Scientist: The target is a DUF429 domain-containing protein from Chloroflexota.

Target sequence: MTFLGIHIRANEKYESNLVVLDCTSTIIQTSTFKSNDQLYDLISTINPNTVALGSPTSLPLGLCCLEIDCGCTYDIDGNKGRVSEIQMASMSISCFYTTRGSISRTLIYRSMDIFKTLTELNYKVIETYPYATKSILFKENASIADSQNTLQTTYDNLSSRVFNMGQSNQWDKKSLDAVLSSYTALLHHQDKTNMLGIEKEGLLVVPDLTS

Starting binder: MSLDLEKLGLGKPVGNFVSSAVEAVKSSDDEDEVKKKVVKALSDLIAAAKELAGVSPEQVVAYVMQNANYMFSKVEDLSKEKLNELYDVLVEIL

Nothing here was measured, and all structures and outcomes are computed predictions.

The first round edits the binder from A to P at position 62 and L to E at position 90. A62 grazes target S94, and L90 rests against target I103. Is that tolerated?

Colleague: No, predicted affinity drops sharply, and no reliable pose emerges. Proline may disrupt helix 3, or glutamate may suit a hydrophobic neighbour poorly. The starting binder remains the current lead.

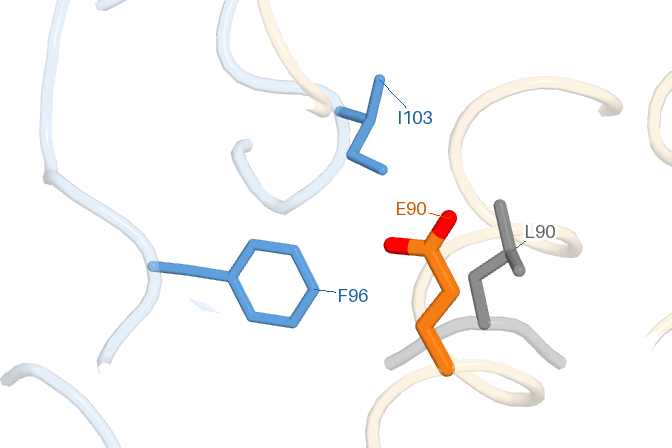
Binder L to E at position 90 near target F96 and I103, with the old side chain gray, the new one orange and target residues blue. In every panel, a dashed line is a polar contact in that particular model; the discussion ignores those that don't recur across predictions.

Scientist: Next come E to Q at position 58, L to H at 90 and I to L at 93. They originally touch target N141, I103 and A145/D146, respectively. How is binding affected?

Colleague: Very negatively in the prediction, again without a trustworthy pose. Both rounds make position 90 more polar, a possible cause, though it never changes alone.

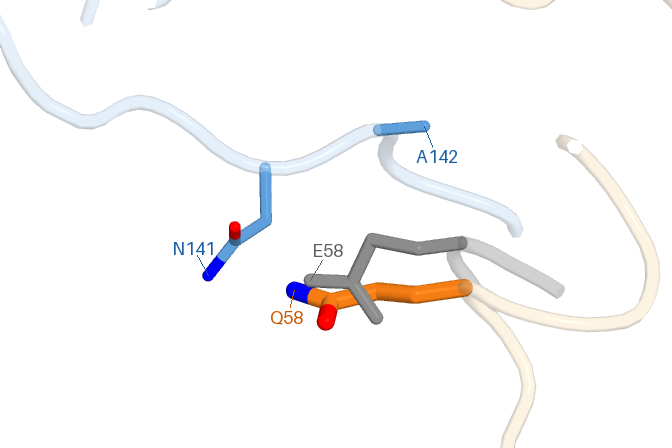
Binder E to Q at position 58, with target N141 and A142.

Scientist: Take E to K at position 58, A to N at 68 and I to K at 93. A68 sits against target I103, and I93 shares a backbone hydrogen bond with target A145. Does binding go down?

Colleague: Yes, it's predicted to. The pose shifts: K58 and N68 bond to the target backbone at S92 and I103, while K93 lies against target I144 without the A145 bond. The new bonds apparently don't compensate for the disturbance.

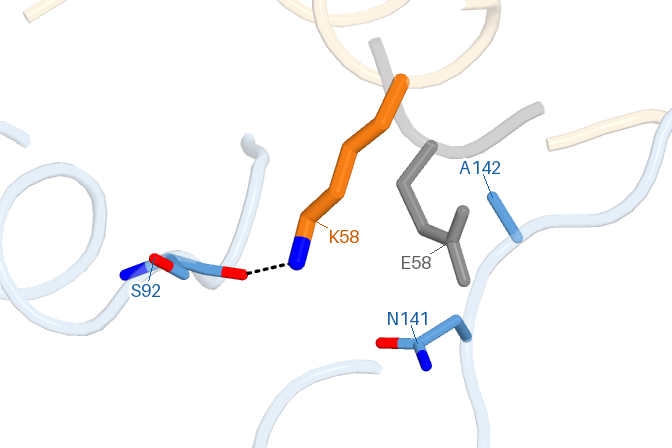
Binder E to K at position 58, with target S92, N141 and A142.

Scientist: Are M to L at position 65 and V to F at 91 tolerated? M65 covers target S94, C95 and F96, and V91 meets target F96, I103 and S104.

Colleague: No, modelled affinity is lost. L65 keeps the same partners, but F91 trades target I103 and S104 for H7 and L107. The ring may be too bulky there.

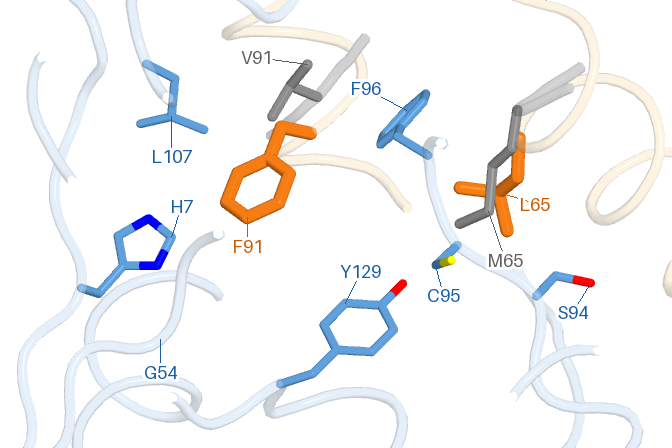
Binder V to F at position 91 and M to L at 65, with target residues including H7, F96 and L107.

Scientist: What do Y to I at position 87 and V to L at 91 do to binding? Both old residues lean on target I103 from helix 4.

Colleague: Very little, by prediction, so the current lead stays. I87 still touches target I103, and L91 reaches target F96 and L107. This hydrophobic patch seems to accept moderately sized aliphatic substitutes.

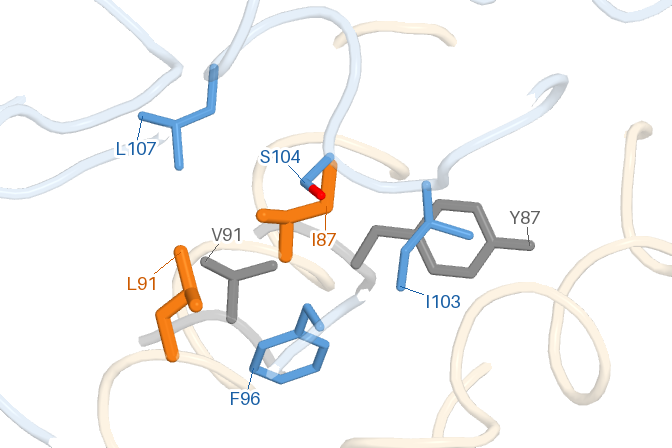
Binder V to L at position 91 and Y to I at 87, with target F96, I103, S104 and L107.

Scientist: Now S to Q at position 43, P to E at 57 and Y to F at 87. S43 brushes target I144, P57 has no lasting contact, and Y87 touches target I103. Does binding weaken?

Colleague: No, predicted binding improves, and all three edits enter the current lead. E57 meets target S143 and bonds to the backbone of I144, while Q43 and F87 keep their predecessors' contacts. Gripping that target stretch may help, as may dropping a hydroxyl beside I103, but the credit can't be separated.

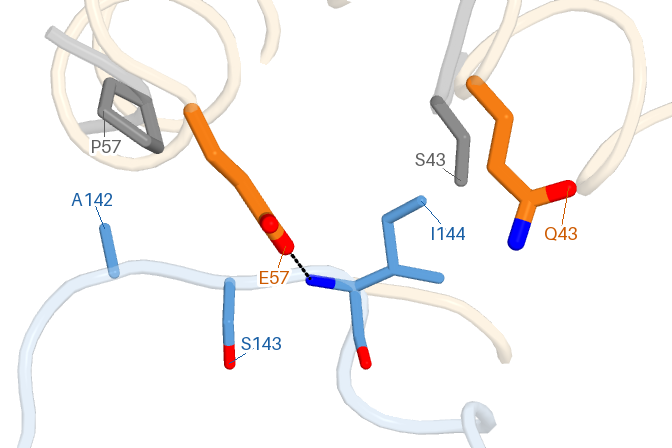
Binder P to E at position 57 and S to Q at 43, with target A142, S143 and I144.

Scientist: Can it tolerate E to L at position 31, L to A at 42 and E to K at 92? Both glutamates form salt bridges with target R9, and L42 presses on target I144.

Colleague: No, computed affinity falls. L31 retains only its contact with target Y14, K92 hardly reaches target R9, and A42 offers I144 a smaller side chain. Losing both acids around an arginine is a plausible cost.

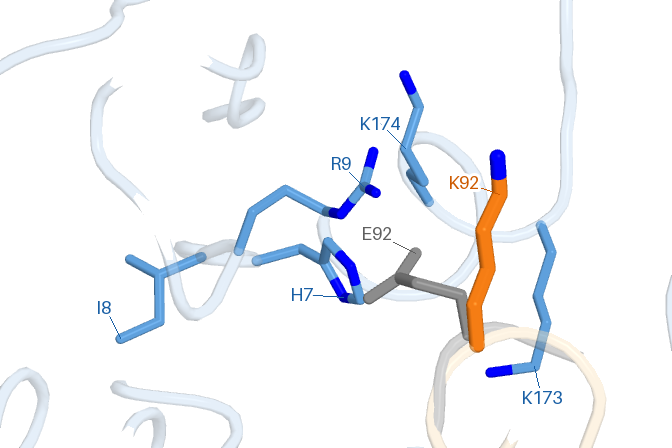
Binder E to K at position 92, with target H7, R9, K173 and K174.

Scientist: Consider V to M at position 39, A to K at 68 and E to D at 92. V39 touches target I144, A68 target F96 and I103, and E92 target H7 and R9. What happens to binding?

Colleague: It's predicted to suffer badly. M39 only skims the target, K68 loses F96, and D92 turns to target K173 and K174. A long, charged residue at 68 may fit that hydrophobic patch poorly, though it isn't isolated.

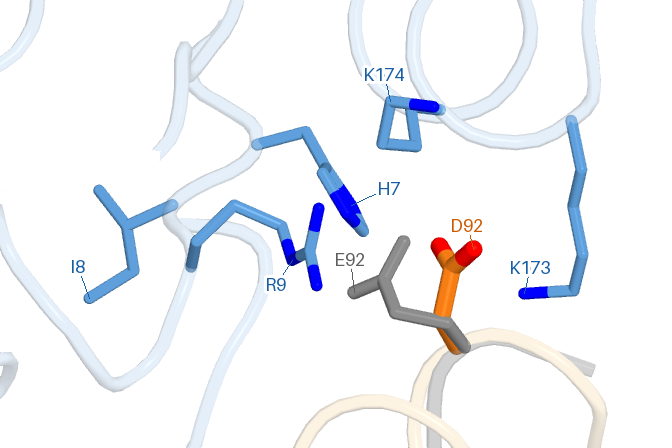
Binder E to D at position 92, with target H7, R9, K173 and K174.

Scientist: Does binding drop with K to R at position 35 and E to D at 57? K35 lies near the like charge of target R9, and E57 holds target S143 and I144.

Colleague: No, it stays level in the model, and neither edit is kept. R35 pairs with target D146, while the shorter D57 loses steady contact. Either the effects cancel or neither matters much.

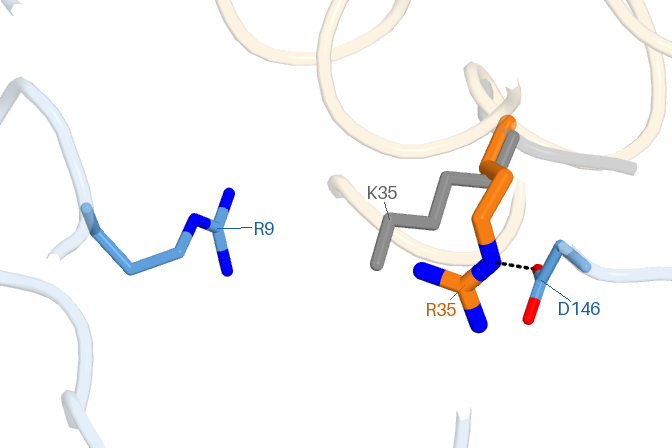
Binder K to R at position 35, with target R9 and D146.

Scientist: Are E to R at position 31, L to F at 42 and E to I at 58 tolerated? The old residues engage target R9 and Y14, I144, and N141 and A142, respectively.

Colleague: No, expected affinity declines. F42 still meets target I144, but I58 cannot hydrogen-bond to N141. R31 puts a positive charge beside target R9, and binder D88 also loses its bridge there, so repulsion may contribute.

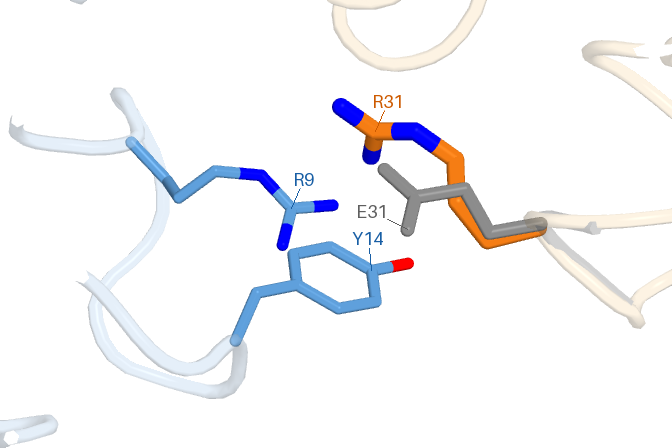
Binder E to R at position 31, with target R9 and Y14.

Scientist: How do M to I at position 65 and E to T at 92 affect binding? M65 lies across target S94 to F96, and E92 bonds to target H7 and R9.

Colleague: They hardly do, in the prediction, so the current lead stands. I65 keeps those contacts and adds target Y131, while T92 gives up both bonds. That suggests the acid at 92 is dispensable, unless I65 offsets its loss.

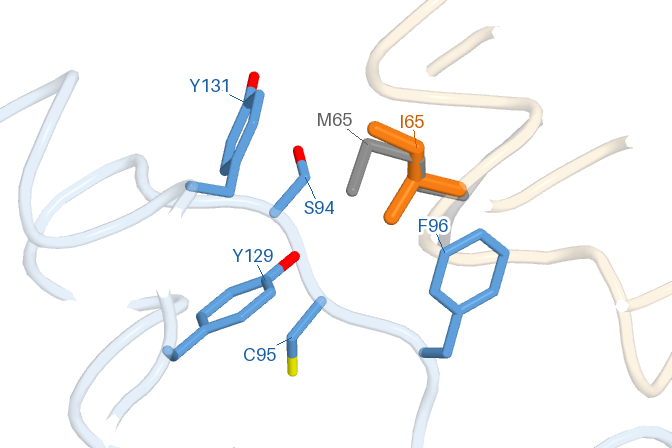
Binder M to I at position 65, with target S94, C95, F96, Y129 and Y131.

Scientist: Then K to Q at position 80 and N to D at 84, both in helix 4. K80 has no stable partner, and N84 just grazes target R105 and T106. Does binding go down?

Colleague: No, it's predicted to go up, and both edits join the current lead. Q80 hydrogen-bonds to target R105 and T106, while D84 bonds to T106 and touches A10. Removing a positive charge and adding a negative one probably suits R105's surroundings too.

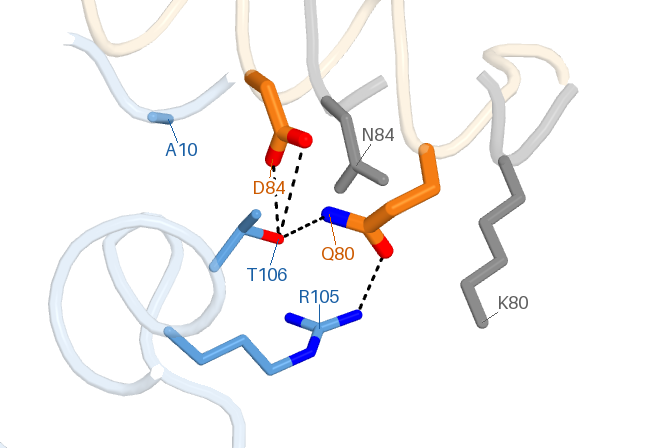
Binder N to D at position 84 and K to Q at 80, with target A10, R105 and T106.

Scientist: Is there room for I to L at position 46 and E to V at 57? Both touch target I144, and E57 now bonds to the backbone of I144 and A145.

Colleague: Yes, predicted affinity is about unchanged, though neither is carried forward. L46 preserves the packing, while V57 touches only target S143. As with aspartate earlier, the bonds from 57 look optional.

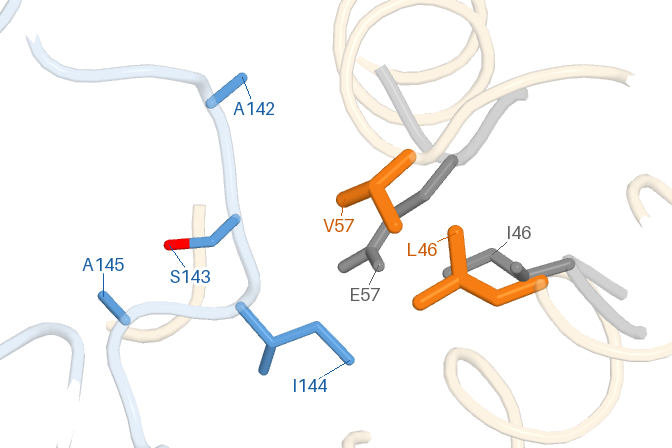
Binder E to V at position 57 and I to L at 46, with target A142 to A145.

Scientist: What about L to Q at position 83, D to W at 88 and L to Y at 94? L83 touches target I103, D88 bridges to target R9, and L94 lightly meets target F96 and its surroundings. How does binding respond?

Colleague: Very negatively, as modelled. Y94 settles against target F96 and Y131, but Q83 disengages and W88 touches R9 without a salt bridge. The pose moves, and binder M65 loses target S94 and C95. Added bulk and the lost charge could both contribute.

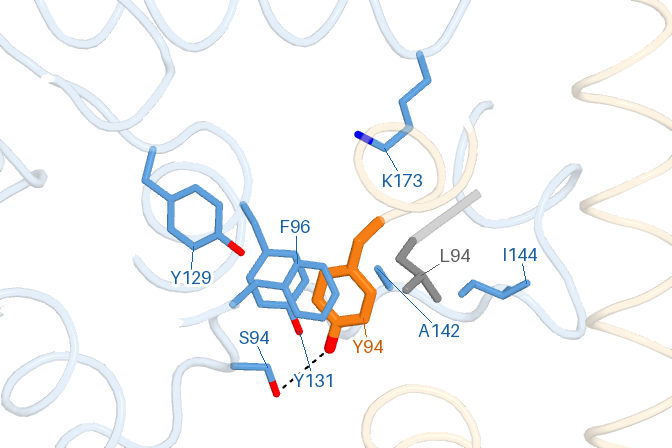
Binder L to Y at position 94, with target residues including F96, Y131 and K173.

Scientist: Take E to Q at position 57 and D to L at 88. E57 bonds to the target backbone at I144 and A145, and D88 pairs with target R9. Does binding fall?

Colleague: Yes, steeply in the prediction. Q57 makes only glancing contact, and L88 touches target R9 but cannot balance its charge. Since 57 tolerates aspartate and valine, losing D88 is the likelier cause.

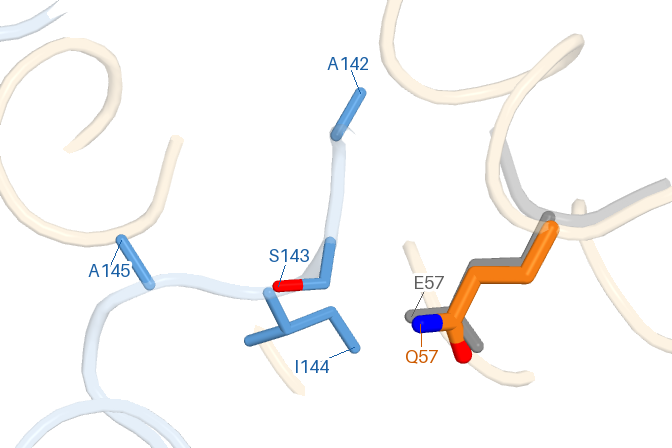
Binder E to Q at position 57, with target A142 to A145.

Scientist: Which design is best overall?

Colleague: The one from round twelve, which adds Q43, E57, F87, Q80 and D84 to the start. It has a confidently modelled interface and better predicted binding.

Final binder: MSLDLEKLGLGKPVGNFVSSAVEAVKSSDDEDEVKKKVVKALQDLIAAAKELAGVSEEQVVAYVMQNANYMFSKVEDLSQEKLDELFDVLVEIL

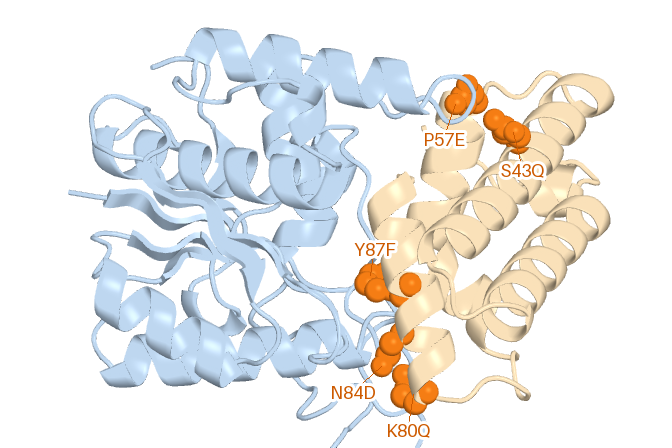
The final complex, with the target pale blue, the binder pale orange and side chains that differ from the start as orange spheres.

Scientist: So what does this target want from a binder?

Colleague: The predictions favor acids facing target R9, most clearly binder D88 and probably E31, with polar Q80 and D84 near target R105 and T106. They favor hydrophobic residues at binder 65, 83 and 87 against the target's F96 and I103 patch, a small one at 68, and aliphatic ones at 42 and 46 against target I144. Binder N69 adds hydrogen bonds along that patch's loop, while 57 and 92 look more forgiving.

They argue against positive charge beside target R9, an aromatic ring at binder 91, polar residues at 90 and replacing E58. Because the edits come in groups, each of these preferences remains an inference.